Student: A phenylalanine in one of the target's loops sits where two of the binder's helices meet it. The target is a Gfo/Idh/MocA-like oxidoreductase N-terminal domain-containing protein from Bacillota, possibly just one domain of it, and the design is a 92-residue minibinder.

The target sequence: MINFGIIGAGNIANRFADSLSHFKDANLYAVACRGIEKAAAFQRKHPCQLIYDDYDELLSNKDIDIVYIAVPHGFHYLWISKALKKGKAVLCEKPATLNAEQMKSAK

The starting binder: GEEFSDEEIEEIIEELAEEAEEAFEERVENPEALIEALLELGDGIPIIWRDPDTDEYRLFRLERDDSDAQANLLKAIAFAIYRVRRYKKANQ

Here is the predicted structure of the unmutated complex.
């Protein structure tokens, strides 16, 4: 069983969770949003064991193997870097409009 | 894009598991090289992890298919599971 975490709860996160539900060897383990009520609403649509309102707390959960990063533009590198430092594999959708400064700005 | 039935999705997942075994992985030695590799990607879904033995970044770039977003997400998920399963199997 491979445990997934999601950071963010927008339309992209919902589409990811729907696709993930088809994998028998994968589990949507946790979701983090910038508000616990938004995470709870996401959990009602996409059942998962844990919700967080703090992205760093999700990344510190040792039971999560893979993190899908669905944060707004300009924050991808920050959360990719943090997830990798915590030993997580990372998935994210790279938008074509992201530039070098946006990729680096979170240092 | 056109949505697939549950049965069609299961067939796609099985085909993707075989494809994931043959996929090429890039080594990326440092954070600056990772940023450059990500900038060189067009639209896509990068899969990134740290090799625990070498402490190097590994990158698999998933090219965007002209089919719908569901097919792209299924492929990304299947390939990510393949990478992590290899590490979990080695630790069992």
């Amino acid at each position: 069983m491979i445990n997934f975490g999601i950071i963010g709860a927008g339309n992209i996160a919902n589409r990811f969770a729907d696709s993930l539900s088809h994998f028998k060897d994968a589990n949507l383990y946790a979701v983090a949003c910038r508000g616990i009520e938004k995470a709870a609403a996401f959990q009602r649509k996409h059942p998962c064991q844990l919700i967080y309102d703090d992205y760093d707390e999700l990344l510190s959960n040792k039971d999560i193997d893979i993190v899908y990063i669905a944060v707004p533009h300009g924050f991808h590198y920050l959360w990719i870097s943090k997830a990798l430092k915590k030993g997580k594999a990372v998935l994210c959708e790279k938008p074509a409009t992201l530039n070098a400064e946006q990729m680096k700005s979170a240092k | 894009g056109e949505e697939f039935s549950d049965e069609e999705i299961e067939e796609i997942i099985e085909e993707l598991a075989e494809e994931a075994e043959e996929a090429f992985e890039e080594r990326v030695e440092n954070p600056e090289a990772l940023i450059e590799a990500l900038l060189e990607l067009g639209d896509g879904i990068p899969i990134i992890w740290r090799d625990p033995d070498t402490d190097e970044y590994r990158l698999f770039r998933l090219e965007r298919d002209d089919s719908d977003a569901q097919a792209n997400l299924l492929k990304a998920i299947a390939f990510a599971i393949y990478r992590v399963r290899r590490y979990k199997k080695a630790n069992q």

How do they fit together?

Tutor: That residue is target Phe23, touched by binder helices 1 and 3. Helix 3 lies along a largely hydrophobic surface, while binder strand 2 pairs with the target's backbone at Val90. All structures and binding outcomes here are computed predictions, not assay measurements.

Student: Is the V84G mutant a poorer binder than the starting design?

Tutor: Yes, it is predicted to be far poorer. Val84, in binder helix 3, rests against target Ile2, Asp65 and Ile66, and the mutant cannot be placed reliably. Glycine removes that packing and probably destabilizes the helix too. Valine stays.

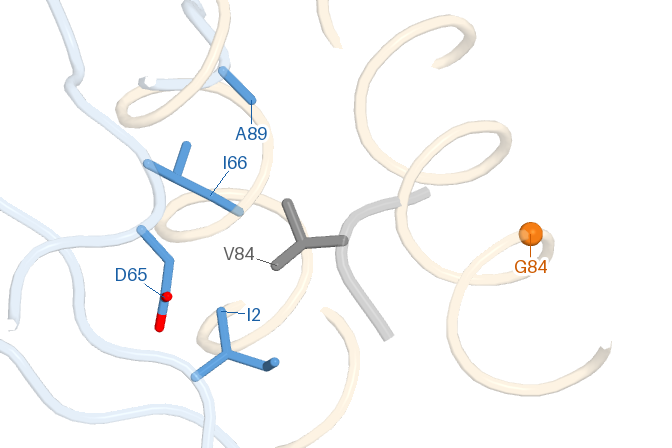
V84G laid onto the earlier pose, with the old side chain gray, the new residue orange, and target Ile2, Asp65, Ile66 and Ala89 blue. In every panel, a dashed line is a polar contact in that particular model; the text follows the consensus of the predictions, so the two can differ.

Student: With I9N and A76F together, is binding stronger or weaker?

Tutor: Much weaker, by prediction. Binder Ile9 in helix 1 meets target His22, and Ala76 in helix 3 grazes target Leu91. No dependable arrangement emerges for the mutant. Lost hydrophobic contact or crowding by phenylalanine could be responsible, and neither substitution is kept.

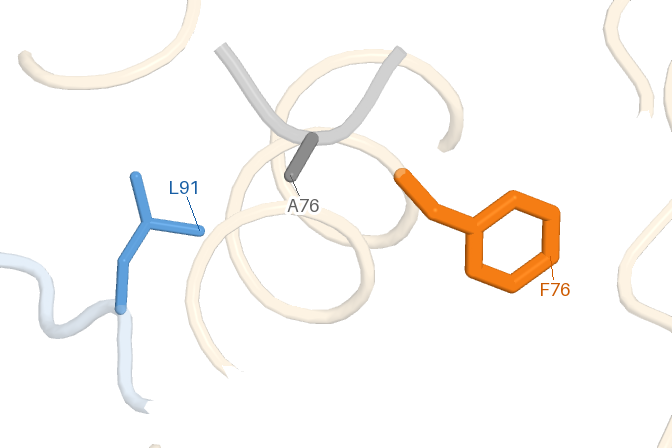
A76F laid onto the earlier pose, beside target Leu91.

Student: Do I77V and V84A make the binder stickier?

Tutor: No, it is expected to be far less sticky. Binder Ile77 in helix 3 nestles among target Phe16, Ser19, Leu20 and Phe23. Shortening both it and Val84 plausibly leaves the interface underfilled, though the mutant's placement is too uncertain to show that. The starting design remains the current lead.

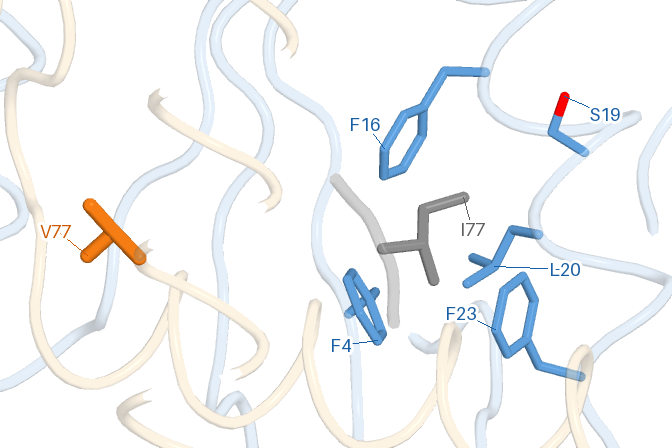
I77V laid onto the earlier pose, among target Phe4, Phe16, Ser19, Leu20 and Phe23.

Student: How would E3L with L73R change the interaction?

Tutor: It would strengthen it, according to the model. Binder position 3, in a loop, has no lasting target contact either way. In helix 3, Leu73 touches target Arg15, Phe16 and Ser19; Arg73 trades Phe16 for Glu93 and hydrogen-bonds to Ser19, while binder Arg64 loses its salt bridge to Glu93. A long polar side chain may suit this polar rim, although neither substitution is tested alone. This mutant becomes the current lead.

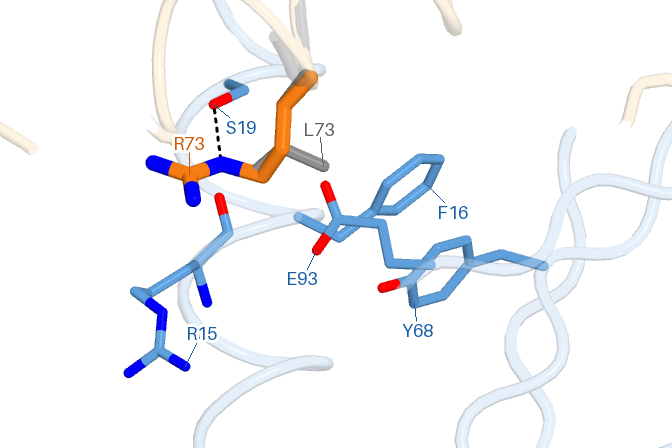
L73R with target Arg15, Phe16, Ser19, Tyr68 and Glu93.

Student: In the model, does R73K tighten or loosen the complex?

Tutor: It loosens the modelled complex. Lysine forms a salt bridge with target Glu93 and still touches Ser19, but gives up the Ser19 hydrogen bond and the Arg15 contact. Binder helix 1 also loses some packing. Positive charge alone seems insufficient, so arginine stays.

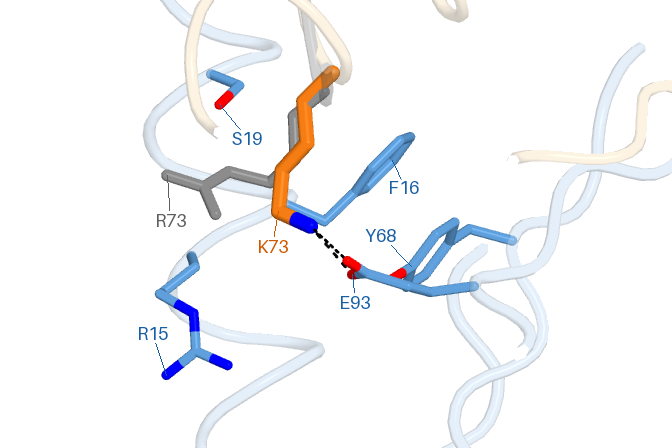
R73K with target Arg15, Phe16, Ser19, Tyr68 and Glu93.

Student: Is the interaction likely to be reinforced by I47M?

Tutor: No, it is predicted to be undermined. Both side chains reach target Leu91 from binder strand 2, but the binder shifts. Its helix 2 gains contacts, while its Ile9 and Ile13 leave target His22 and Phe23, respectively. Beta-branched isoleucine may hold the strand better than flexible methionine, and it is retained.

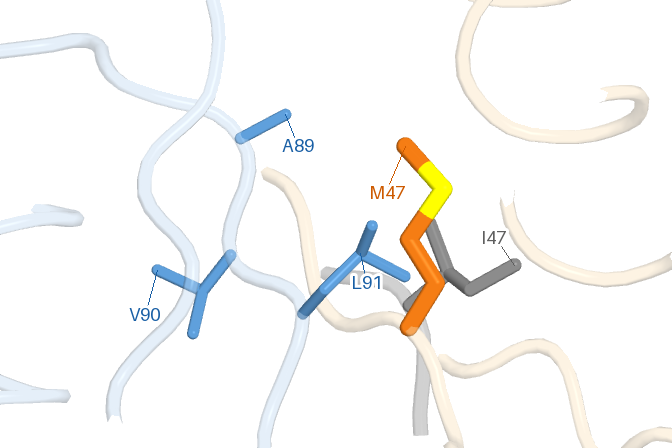
I47M beside target Ala89, Val90 and Leu91.

Student: Is the mutant with L39Y and R50F a poorer binder than the current lead?

Tutor: Yes, poorer in the prediction. In binder helix 2, Leu39 touches target Asn99 and Met103, whereas tyrosine touches Leu98 and Asn99. In strand 2, Arg50 brushes target Leu84 and Lys85, but phenylalanine finds no regular partner. Either ring may fit badly, and both are dropped.

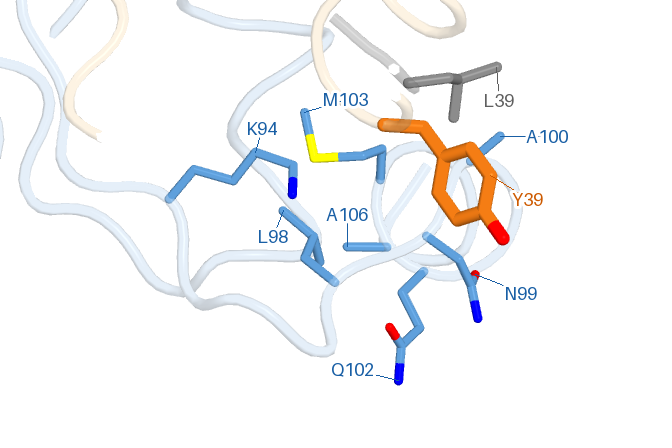
L39Y with nearby target residues including Leu98, Asn99 and Met103.

Student: Pick the word for binding with I45S and I81L: stronger or weaker?

Tutor: Weaker, as computed. Binder position 45 in strand 2 only skims target Cys92, and serine skims Glu93 as well. In helix 3, Leu81 keeps target Phe4 and Phe23 and adds Ile2 and Ala26, but binder Ala80 loses target Ile66. More neighbours at one position need not mean a better overall fit. The current lead stands.

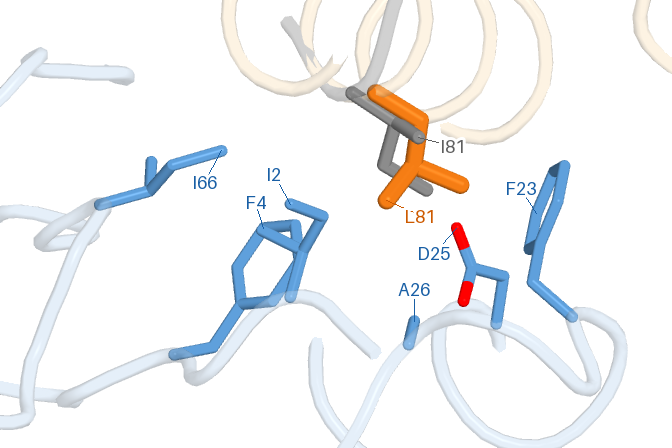
I81L among target Ile2, Phe4, Phe23, Asp25, Ala26 and Ile66.

Student: Does I13F make the binder stickier?

Tutor: No, less sticky in the model. Ile13 in binder helix 1 leans on target Phe23; phenylalanine fails to keep that contact, and binder Ile9 loses target His22. The larger ring perhaps cannot fit the same space. Isoleucine stays.

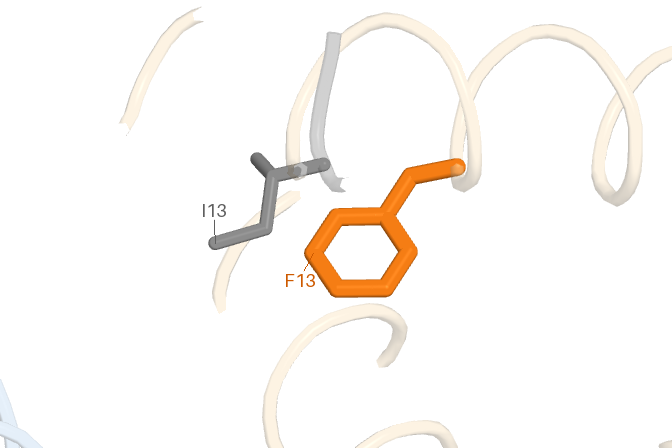
I13F with the old binder laid onto the new pose and no target residue near enough to draw.

Student: How would F4Y change the interaction?

Tutor: It is predicted to strengthen it. Neither ring at this binder loop position engages the target consistently. Elsewhere, binder Ile81 gains target Ala26 and binder Tyr82 hydrogen-bonds to target Asp25, while some packing disappears, including binder Val84 against target Asp65. The effect appears indirect, and the contacts do not reveal how it arises. This mutant becomes the current lead.

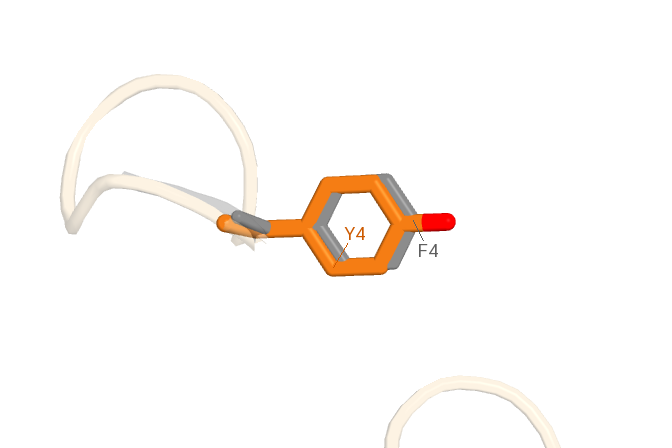
F4Y, with no target residue near enough to draw.

Student: Does G42P tighten or loosen the complex?

Tutor: It greatly loosens the computed complex. Gly42, in a binder loop, lightly touches target Thr97, and proline is equally marginal at Lys94. Binder Ile81 loses target Ala26, and Tyr82 loses its hydrogen bond, despite gains elsewhere. Proline may forbid a backbone shape this loop needs, so glycine remains.

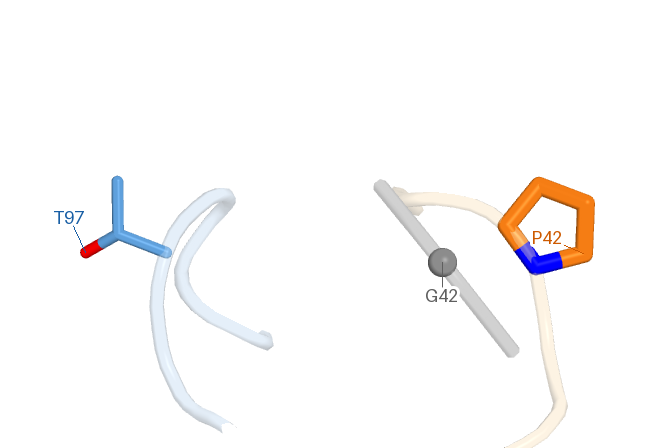
G42P near target Thr97.

Student: Is K88R likely to reinforce the interaction?

Tutor: No, the prediction has it badly undermined. Lys88 in binder helix 3 lies against target Asp65 and forms a salt bridge with it. Arginine keeps the bridge and hydrogen-bonds to the backbone of target Met1, but loses that packing. The links to target Ala26 and from binder Tyr82 to Asp25 also weaken or go. The bulkier group may nudge the helix, though the contacts hardly explain so large a drop. Lysine stays.

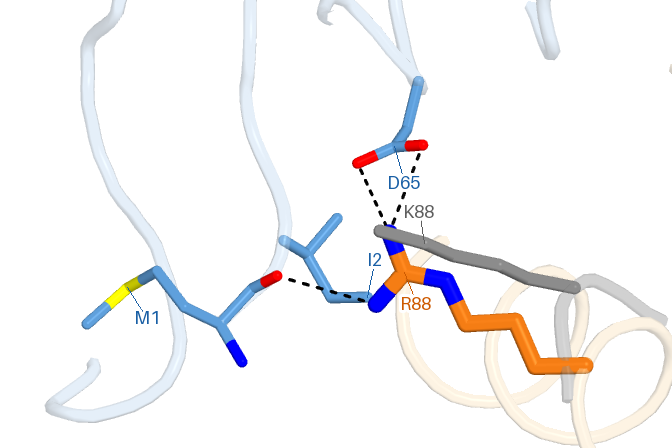
K88R with target Met1, Ile2 and Asp65.

Student: Is the E2Y mutant a poorer binder than the current lead?

Tutor: Yes, its predicted binding is far poorer. Binder position 2, in a loop, has no stable target contact before or after, and binder Leu38 even gains a backbone hydrogen bond to target Lys94. The contacts leave this result unexplained. Glutamate is kept.

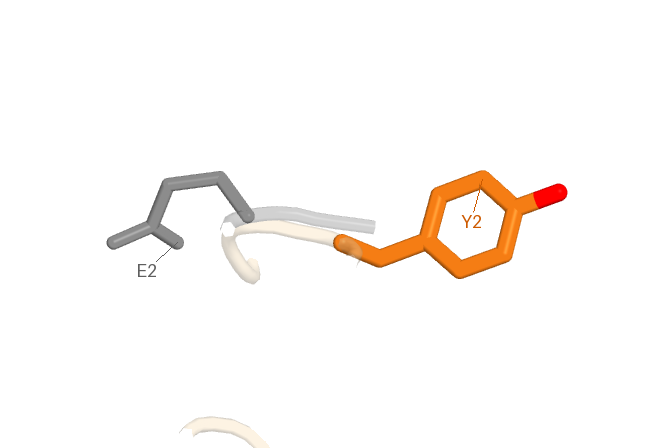
E2Y with the old binder laid onto the new pose and no target residue near enough to draw.

Student: For I48M, is binding stronger or weaker?

Tutor: Weaker, in the model. Ile48 in binder strand 2 sits against target Ile80 and Leu84 and shares a backbone hydrogen bond with Val90. Methionine preserves all this and adds packing against Val90, yet binder Ile81 loses target Ala26 and Tyr82 loses its hydrogen bond. As at position 47, a stiffer side chain may serve the strand better. Isoleucine remains.

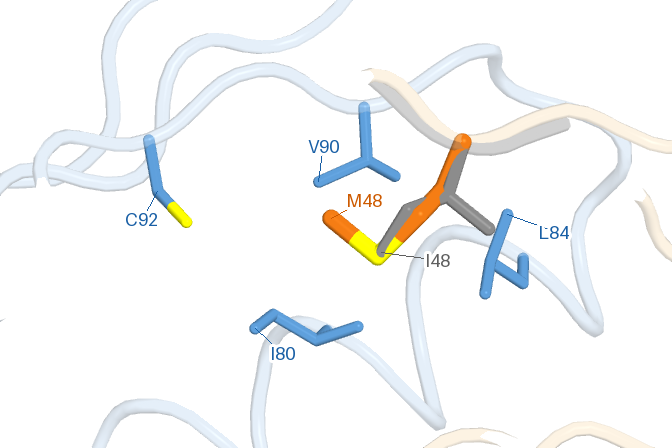
I48M with target Ile80, Leu84, Val90 and Cys92.

Student: Does I77D make the binder stickier?

Tutor: No, it is predicted to be much less sticky. Binder Ile77 fills the mostly hydrophobic patch around target Phe16, Leu20 and Phe23, and with aspartate no credible complex emerges. Burying a charge there is probably very costly. The current lead is unchanged.

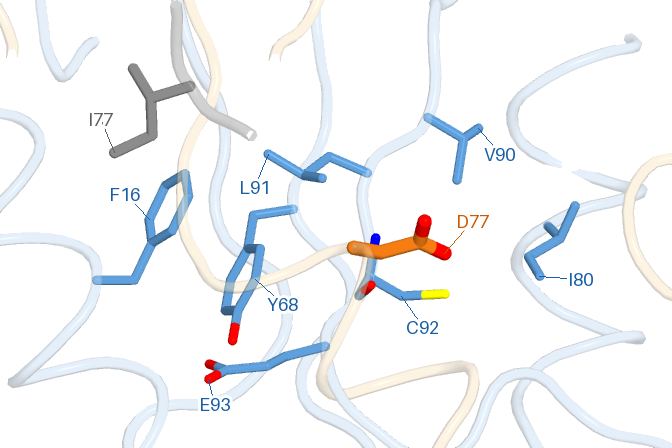
I77D laid onto the earlier pose, with target residues including Phe16, Tyr68 and Leu91.

Student: How would I81N with Y82T change the interaction?

Tutor: It would be expected to weaken it sharply. Binder Ile81 contacts target Phe4, Phe23 and Ala26, and Tyr82 both touches and hydrogen-bonds to target Asp25. The mutant has no trustworthy placement. Asparagine is polar and threonine short, so either could spoil the fit. Neither is carried forward.

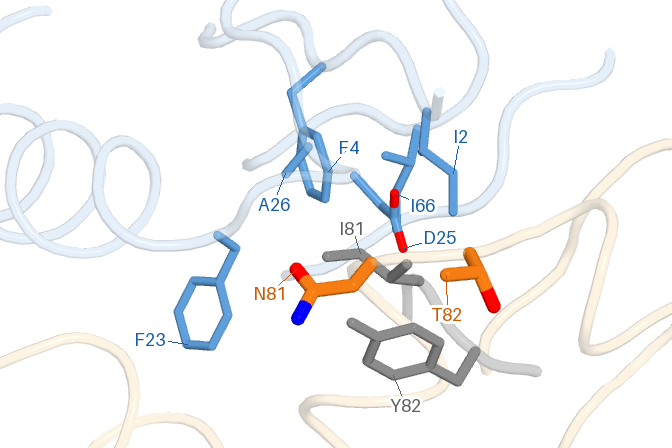
I81N and Y82T with target Ile2, Phe4, Phe23, Asp25, Ala26 and Ile66.

Student: Do I48V and I77L tighten or loosen the complex?

Tutor: They loosen the modelled complex a great deal. Binder Val48 keeps target Leu84 and the backbone bond to Val90 but no longer reaches Ile80. Binder Leu77 retains isoleucine's partners and adds target Phe4. A gap at 48 or a shape mismatch at 77 could explain it, and both substitutions are set aside.

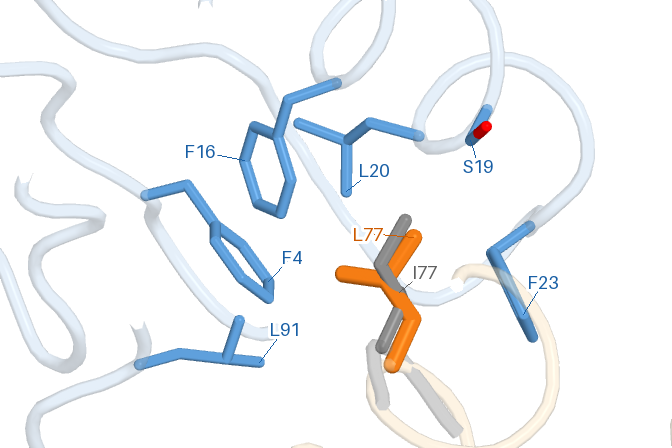
I77L among target Phe4, Phe16, Ser19, Leu20, Phe23 and Leu91.

Student: Which design is best overall?

Tutor: The one carrying E3L, F4Y and L73R, which has a confidently modelled interface and is predicted to bind far better than the start.

Its sequence: GELYSDEEIEEIIEELAEEAEEAFEERVENPEALIEALLELGDGIPIIWRDPDTDEYRLFRLERDDSDAQANRLKAIAFAIYRVRRYKKANQ

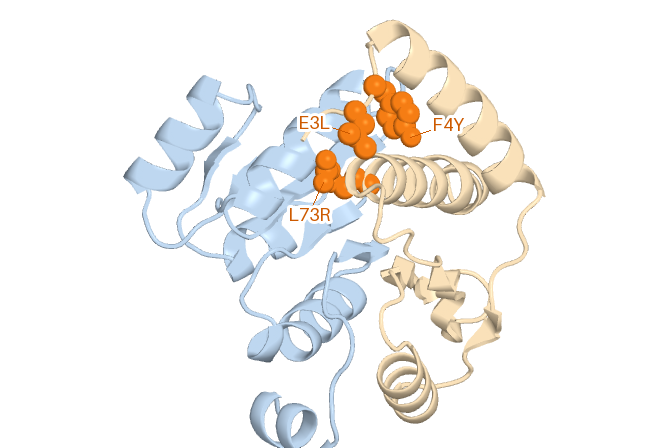
The whole final complex, with the target pale blue, the binder pale orange, and the E3L, F4Y and L73R side chains as orange spheres.

Student: What does this target want from a binder?

Tutor: The predictions favor a closely fitted hydrophobic face on binder helix 3: Ile77 against target Phe16, Leu20 and Phe23, Ile81 against Phe4 and Phe23, and Val84 against Ile66. Binder Ile13 also covers target Phe23. On strand 2, they prefer isoleucine to methionine at 47 and 48, around the backbone pairing with target Val90.

At the polar edges, they favor binder Arg73 hydrogen-bonding to target Ser19 and Lys88 pairing with target Asp65, with Tyr82 reaching target Asp25. In the binder's loops, they prefer Glu2, Tyr4 and Gly42, despite little direct contact.

They argue against shrinking the hydrophobic face or putting polar groups into it, placing phenylalanine at 13 or proline at 42, and treating lysine and arginine as interchangeable.